Researcher: The target is a putative quorum-sensing-regulated virulence factor from Pedobacter, possibly a single domain of it: MVEIITDASKMPFGQYKDYPMVNVPAEYLLFLHDNNRAGRVSDYITANMDVLIKEVKTGKNKRLSK

The starting antibody Fv, numbered sequentially along its heavy chain (HC) and light chain (LC), is: VH: QVQLVQSGAEVKKPGSSVKVSCKASGGTISKLSISWVRQAPGQGLEWMGWILPVFGMLNYAQKFQGRVIITADESSNTAYMELNSLKSEDTAVYYCAKMRGGRFGKSEDDEYSDFDIWGQGTMVTVSS VL: DIVLTQTPLSLPVSLGDQASISCRSSQSLLDEYDLLNLHWYLQKPGQSPKLLIYKASNRASGVPDRFSGSGSGTDFTLKISRVEAEDLGVYFCSQILDPKSITFGAGTKLELK

Predicted complex (target, then binder):
Amino acid sequence: MVEIITDASKMPFGQYKDYPMVNVPAEYLLFLHDNNRAGRVSDYITANMDVLIKEVKTGKNKRLSK
Amino acid sequence: QVQLVQSGAEVKKPGSSVKVSCKASGGTISKLSISWVRQAPGQGLEWMGWILPVFGMLNYAQKFQGRVIITADESSNTAYMELNSLKSEDTAVYYCAKMRGGRFGKSEDDEYSDFDIWGQGTMVTVSS
Amino acid sequence: DIVLTQTPLSLPVSLGDQASISCRSSQSLLDEYDLLNLHWYLQKPGQSPKLLIYKASNRASGVPDRFSGSGSGTDFTLKISRVEAEDLGVYFCSQILDPKSITFGAGTKLELK
Repeated sequence: MVEIITDASKMPFGQYKDYPMVNVPAEYLLFLHDNNRAGRVSDYITANMDVLIKEVKTGKNKRLSK
Repeated sequence: QVQLVQSGAEVKKPGSSVKVSCKASGGTISKLSISWVRQAPGQGLEWMGWILPVFGMLNYAQKFQGRVIITADESSNTAYMELNSLKSEDTAVYYCAKMRGGRFGKSEDDEYSDFDIWGQGTMVTVSS
Repeated sequence: DIVLTQTPLSLPVSLGDQASISCRSSQSLLDEYDLLNLHWYLQKPGQSPKLLIYKASNRASGVPDRFSGSGSGTDFTLKISRVEAEDLGVYFCSQILDPKSITFGAGTKLELK
């Protein structure tokens, strides 16, 4: 069964495990994508690519608590 | 197929700056994850930072924060590393490298690149 | 930062010997695919480093099968089954697990006795 990952879904792995996806730093997600390490969050990153790139470029990319 | 060609050796005085270039061929610089790594004579490798322009990503090693500026110019297909306030201990060979990772410029179903490409190195000598 | 500790720092050999080089990481290098993000480079005198082994055990293109890598979590080994003259130089391990922390081991110089 394929679970759809949304902004409210929890990051399933890595150093930001259990953070809401919207709170995972965009730079980290794009790093995972660039290194083919996105796994279950790959579709989320691809679907939000323009937003993630904008967050990185504007400096709005901010880590938040779980 | 991707090649990285760096600018020539430089001799600098303490307190000055150096800007080393890294021109890509066989690939688009803005889609490459380019690291800058230096090696003092007889010493190991020291990571300075990296850039991936298409994502706007730029990271500096803490040691070099405030002294290093890494940029890329898409029109000339060239990455740059500028190191300011040079000291004698900055004497080193400076490398640009496309290190493991970096699949941008290939579709997600392409064979993921499992190779590194290093520039030939640029010797920067800082002496009074 | 993730610290990579290489041993030995100098490894004198005779041609034809088996050589073994160790790299120990301060943290696990397993990624989300259970792959080990530890890589090995060889740098010959006057040359740029060249990738030998990626993800602990995979030989890069063109690397002879006398080179092999292994490891688990934090402990990694590079082996050369029969050292040839072209294998002399400095071997570095490296890791790129986190985009803000890229590190290298101090190097192991493989040199003739």

Modeller: All structures and binding changes here are computed predictions, not observations.

Researcher: The first variant combines HC Val54Ala, Phe55Met and Tyr112Trp with LC Tyr33Phe. Val54 grazes the target, and Phe55 packs against its Leu30, His33, Met49 and Ile53. The tyrosines hydrogen-bond to the target backbone at Asn35 and Gly39, respectively. Is this a worse binder than our template, the starting design?

Modeller: Yes, it is predicted to bind worse, so the template stays. No reliable pose emerges. Losing an aromatic ring from a largely hydrophobic patch, along with both tyrosine hydroxyls, may explain it.

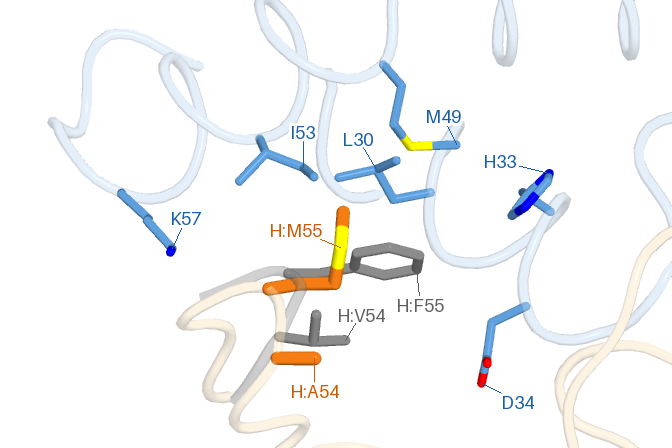
HC Phe55Met and Val54Ala, laid onto the template's pose near target Leu30, His33, Met49 and Ile53, with old side chains gray, new ones orange and target residues blue. Here and below, any dashes link polar atoms that lie close in one sampled model; only those that persist from model to model count as bonds in the text.

Researcher: Take HC Arg103Tyr with LC Leu35Asn, Asn37Pro and Ile102Phe. Arg103 lies against target His33 and hydrogen-bonds to Asp34 and Asn36. Of the LC three, only Asn37 reaches the target, brushing Arg37. Is binding diminished?

Modeller: No, predicted binding is greatly enhanced, and this becomes the template. The pose shifts. LC Asn35 and Pro37 rest against target Arg37, while LC Phe102 and HC Trp50 meet target Phe31. HC Tyr103 only grazes target Asp34, and LC Glu32 moves its salt bridge from target Arg37 to Arg40. Aromatic packing around Phe31 plausibly helps, though no change is isolated.

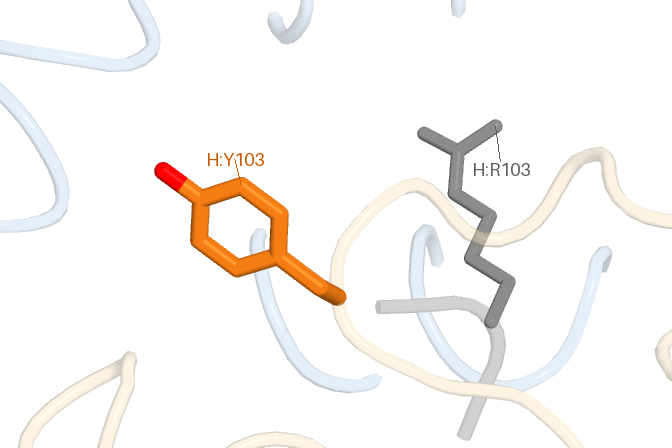
HC Arg103Tyr, with the old binder laid onto the new pose and no target residue close enough to draw.

Researcher: How would you categorise HC Lys106Ile with LC Glu32Asp and Phe102Ile? Lys106 hydrogen-bonds to target Asn36, Glu32 contacts Phe13 and Arg40, and Phe102 touches Phe31.

Modeller: Strongly affinity-reducing in the prediction, with no dependable pose. Isoleucine cannot supply lysine's side-chain hydrogen bond, aspartate has less reach, and the new aromatic ring is gone. Any of these could matter.

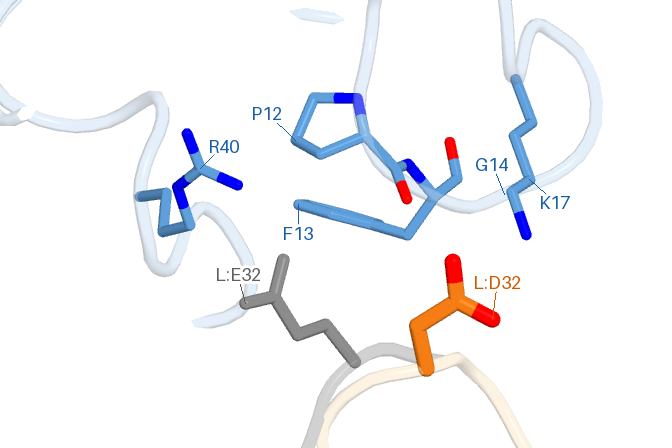
LC Glu32Asp beside target Phe13, Lys17 and Arg40.

Researcher: Does HC Phe55Leu, Gly101Ala and Ser113Arg with LC Leu97Phe make a worse binder? Phe55 covers target Leu30, Met49 and Ile53, Gly101 skims Asp34, and Ser113 has no steady contact. Leu97's backbone bonds to target Arg37.

Modeller: Yes, far worse, the model predicts. Of that hydrophobic patch, HC Leu55 keeps only Ile53, suggesting leucine is too small to span it. HC Ala101 and Arg113 make no lasting contact, while LC Phe97 retains the backbone bond.

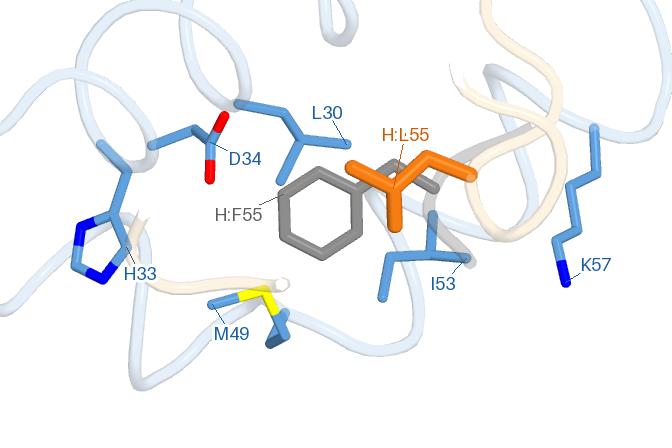
HC Phe55Leu among target Leu30, Met49 and Ile53.

Researcher: Suppose HC Phe55Leu and Lys106Ile come with HC Ser113Asp and LC Leu97Lys. The old residues meet, in order, the hydrophobic patch, target Asn36, nothing steadily, and target Arg37. Is binding diminished?

Modeller: Yes, sharply diminished in the model, and the pose is uncertain. Reduced coverage of the patch may contribute again, as might placing a positive lysine near target Arg37.

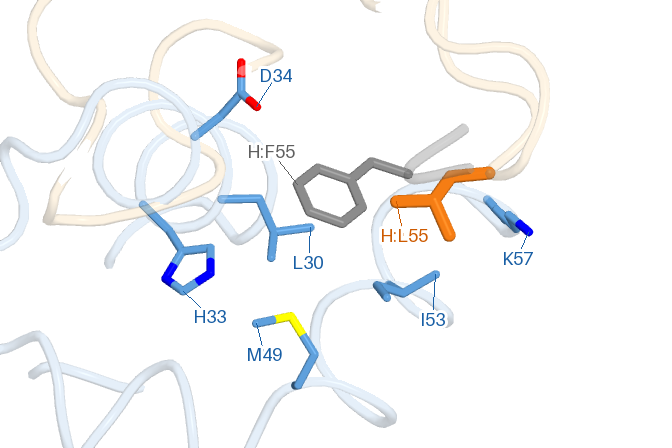
HC Phe55Leu, laid onto the template's pose near target Leu30, Met49 and Ile53.

Researcher: HC Thr28Ile, Lys31Arg and Glu111Tyr replace residues with no steady target contact. What is their category?

Modeller: Markedly affinity-reducing, as computed. There is no trustworthy pose, and the contacts don't explain the loss.

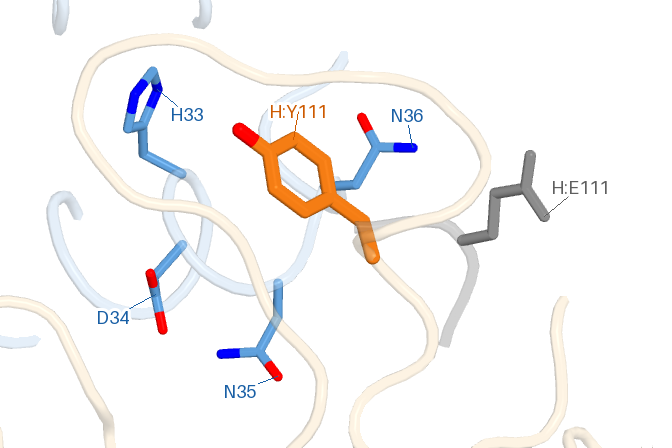
HC Glu111Tyr near target Asp34, Asn35 and Asn36.

Researcher: Consider HC Phe104Leu with LC Asn35Gln, Pro37Glu and Ile96Gln. Phe104 brushes target His33, all three LC residues contact target Arg37, and Ile96 also packs against Phe31. Is this worse than the template?

Modeller: Yes, it is expected to bind worse. HC Leu104 and LC Gln35 lose contact, and LC Glu37 and Gln96 only graze target Arg37. LC Glu32 bridges to that arginine instead of Arg40, but this apparently cannot offset the lost packing around Arg37 and Phe31.

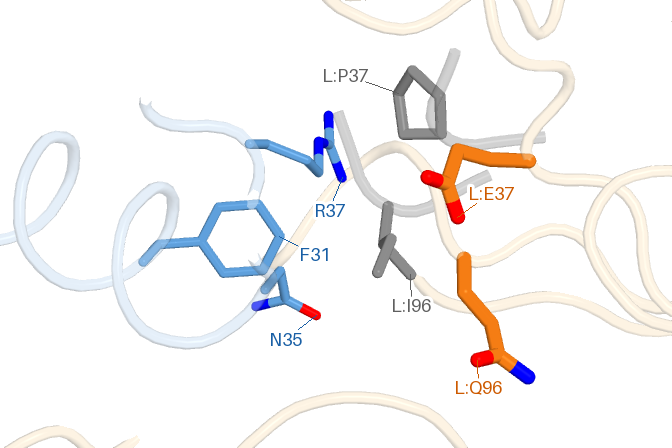
LC Ile96Gln and Pro37Glu beside target Phe31, Asn35 and Arg37.

Researcher: What about HC Glu111Tyr and Ser113Gly with LC Leu30Val? None of the old residues touches the target steadily. Is binding diminished?

Modeller: No, modelled binding is enhanced, making this the template. HC Tyr111 lies across target Asp34, Asn35 and Asn36. HC Gly113 brushes Asn35, and LC Val30 makes no steady contact. HC Tyr112 also gains a hydrogen bond to target Asn36. Replacing an acid near Asp34 with a broad ring may help, but the same change fared badly with other partners, so it cannot take sole credit.

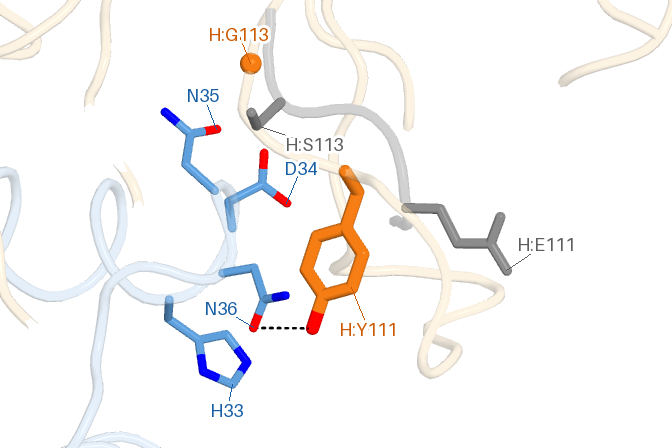
HC Glu111Tyr and Ser113Gly beside target Asp34, Asn35 and Asn36.

Researcher: Categorise HC Lys106Ser and Tyr111Asn with LC Pro37Gln and Pro99Ile. Lys106 now lacks steady contact, and Tyr111 covers target Asp34 to Asn36. Pro37 meets target Arg37, and Pro99 sits against Glu27, Tyr28 and Phe31.

Modeller: Heavily affinity-reducing by prediction, without a settled pose. Three packing residues change at once, and losing two prolines may also loosen the LC loops.

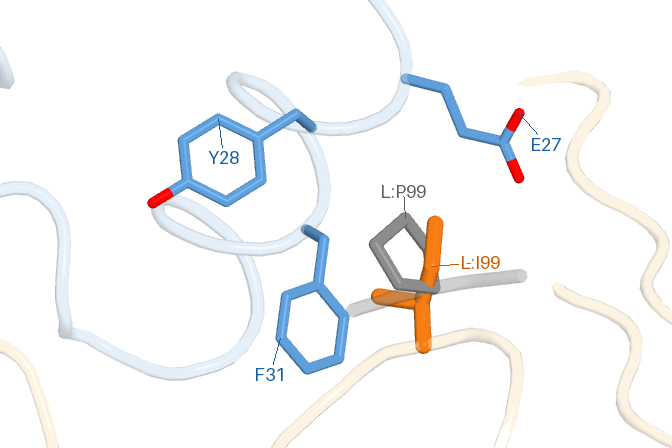
LC Pro99Ile beside target Glu27, Tyr28 and Phe31.

Researcher: Is the binder worse after HC Gly56Asn and Leu58Gly with LC Tyr33Ile? Gly56 skims target Val56 and Lys57, Leu58 skims Glu27, and Tyr33 rests on Gly39.

Modeller: Yes, predicted binding is much worse, and no pose is convincing. A flat ring may suit the backbone at target Gly39 better than branched isoleucine does. Moving a glycine could also reshape CDR-H2.

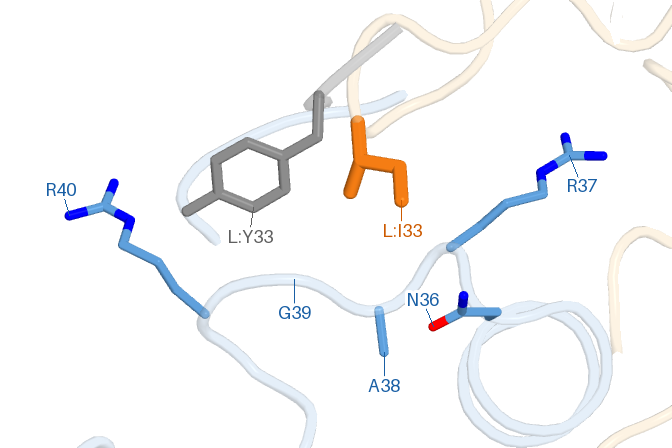
LC Tyr33Ile near target Arg37, Gly39 and Arg40.

Researcher: Do HC Val54Met and Tyr111Thr with LC Glu32Leu and Asp98Thr diminish binding? Val54 brushes target Ile53 and Lys57, Tyr111 covers Asp34 to Asn36, Glu32 touches Phe13, and Asp98 hydrogen-bonds to Gln15.

Modeller: Yes, computed binding is greatly diminished. HC Met54 and LC Leu32 keep their predecessors' contacts, but HC Thr111 only grazes target Asn35 and Asn36. LC Thr98 loses the hydrogen bond, and LC Ile96 stops packing against target Phe31. These losses probably add up.

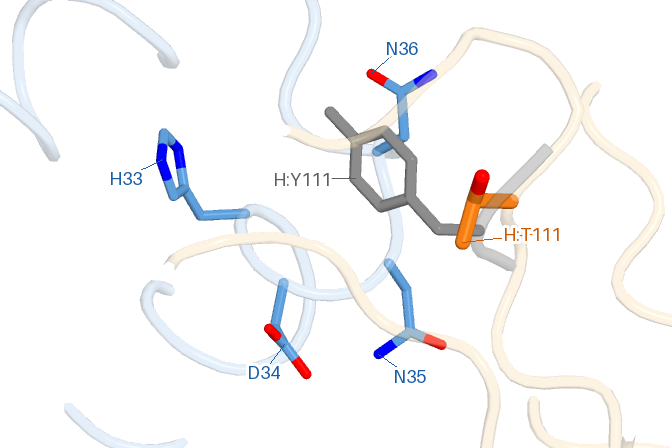
HC Tyr111Thr beside target Asp34, Asn35 and Asn36.

Researcher: Where would you place HC Asn59Lys with LC Pro37Thr and Leu97Ile? Asn59 hydrogen-bonds to target Glu27, while Pro37 and Leu97's backbone engage target Arg37.

Modeller: Strongly affinity-reducing, according to the model. HC Lys59 forms a salt bridge with target Glu27, LC Glu32 gains one with Arg37, and LC Ile97 keeps the backbone bond. However, LC Thr37 loses contact, and HC Tyr112 and LC Asn35 lose their bonds to target Asn36. The hold on that target loop seems to matter more than extra charge pairs.

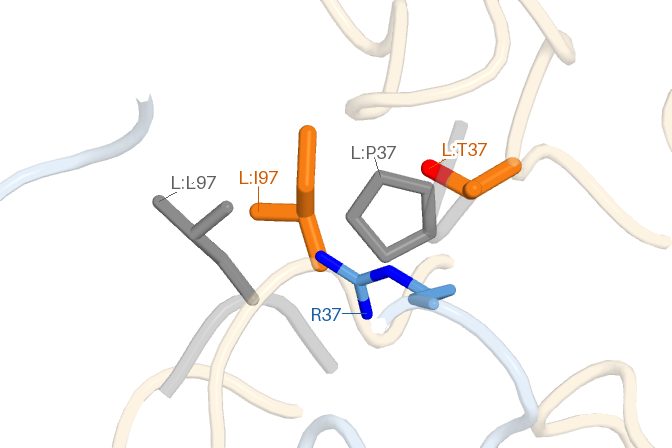
LC Leu97Ile and Pro37Thr beside target Arg37.

Researcher: Take HC Leu58Gly, Tyr103Leu and Tyr111Gly. Leu58 brushes target Glu27, Tyr103's backbone bonds to Asp34, and Tyr111 covers Asp34 to Asn36. Is this a worse binder?

Modeller: Yes, it is predicted to be worse. HC Gly58 still brushes Glu27, and HC Leu103 keeps the bond while adding packing against target His33 and Asp34. HC Gly111 offers just a backbone bond to target Asn36, and HC Tyr112 loses its own bond there. The missing ring at HC 111 is a plausible cause.

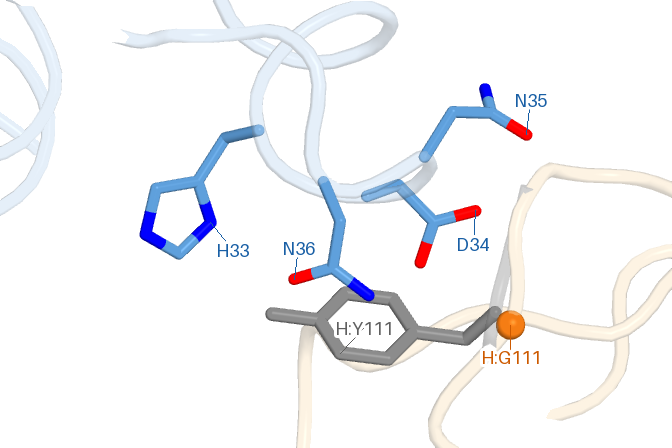
HC Tyr111Gly beside target Asp34, Asn35 and Asn36.

Researcher: Is binding diminished by HC Gly102Gln, Asp109Glu and Gly113Asp with LC Glu32Gly? Gly102 makes backbone hydrogen bonds to target Asp34, Asp109 and Gly113 skim Asn36 and Asn35, and Glu32 touches Phe13.

Modeller: Yes, diminished in the prediction. HC Gln102 loses those bonds, HC Glu109 and Asp113 have no steady contact, and LC Gly32 only grazes Phe13. HC Tyr112 also lets go of target Asn36. Glycine at HC 102 probably allows a close backbone approach that a side chain hinders.

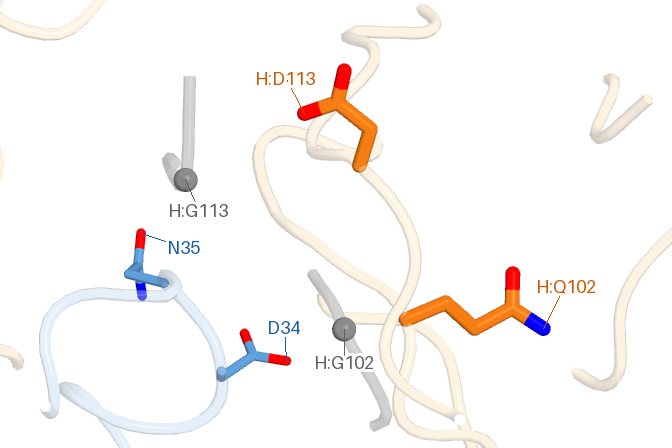
HC Gly102Gln and Gly113Asp beside target Asp34 and Asn35.

Researcher: Categorise HC Gly102Asp and Tyr111Ser with LC Asp98Glu. The old residues engage target Asp34, Asp34 to Asn36, and Gln15, respectively.

Modeller: Severely affinity-reducing, as modelled, with no reliable pose. An acid at HC 102 could crowd and repel target Asp34, and serine cannot cover what tyrosine does.

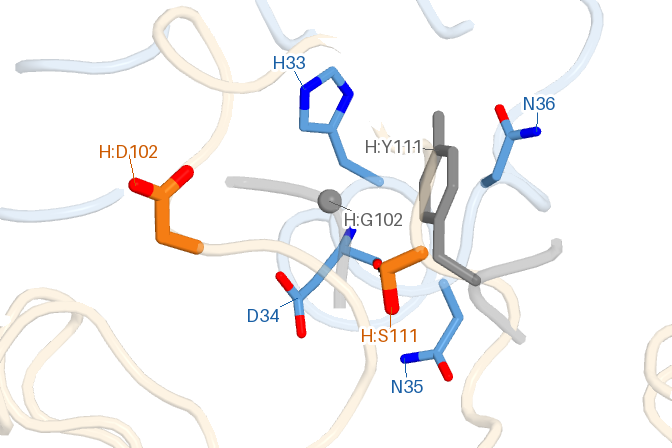
HC Tyr111Ser and Gly102Asp beside target Asp34, Asn35 and Asn36.

Researcher: Which design comes out best?

Modeller: The template carrying HC Arg103Tyr, Glu111Tyr and Ser113Gly with LC Leu30Val, Leu35Asn, Asn37Pro and Ile102Phe. It is predicted to bind far better than the start, with moderate confidence in the interface. Its sequence is: VH: QVQLVQSGAEVKKPGSSVKVSCKASGGTISKLSISWVRQAPGQGLEWMGWILPVFGMLNYAQKFQGRVIITADESSNTAYMELNSLKSEDTAVYYCAKMRGGYFGKSEDDYYGDFDIWGQGTMVTVSS VL: DIVLTQTPLSLPVSLGDQASISCRSSQSLVDEYDNLPLHWYLQKPGQSPKLLIYKASNRASGVPDRFSGSGSGTDFTLKISRVEAEDLGVYFCSQILDPKSFTFGAGTKLELK

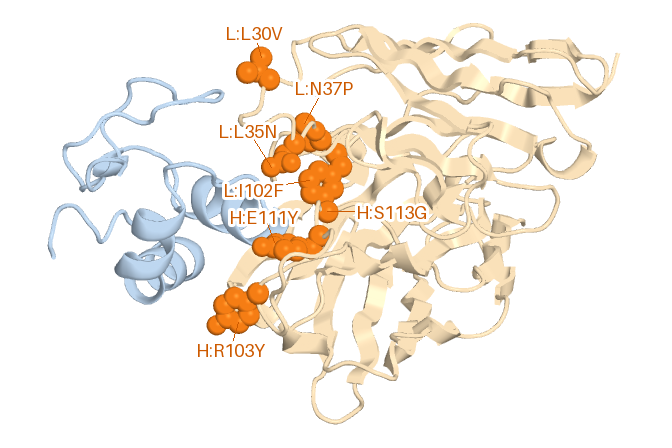
The final complex, with the target pale blue, the binder pale orange and side chains that differ from the start as orange spheres.

Researcher: What does this target want from a binder?

Modeller: The predictions favor aromatic and nonpolar packing on its helices: HC Phe55 against target Leu30 and Ile53, and HC Trp50 and Met57 with LC Ile96, Pro99 and Phe102 around target Phe31. Along target Asp34 to Asn36, they favor a close backbone approach at HC Gly102 and tyrosines at HC 111 and 112. Target Arg37 takes an acid at LC Asp31, packing from LC Pro37 and backbone bonds from LC 96 and 97. Polar partners complete the interface: HC Asn59 and LC Lys100 for target Glu27, and LC Asp98 for Gln15.

They argue against shrinking the interface rings, adding a side chain at HC 102, replacing LC Pro37, or trading the hold on target Asn36 for salt bridges. Since the changes come in groups, each single-position preference remains an inference.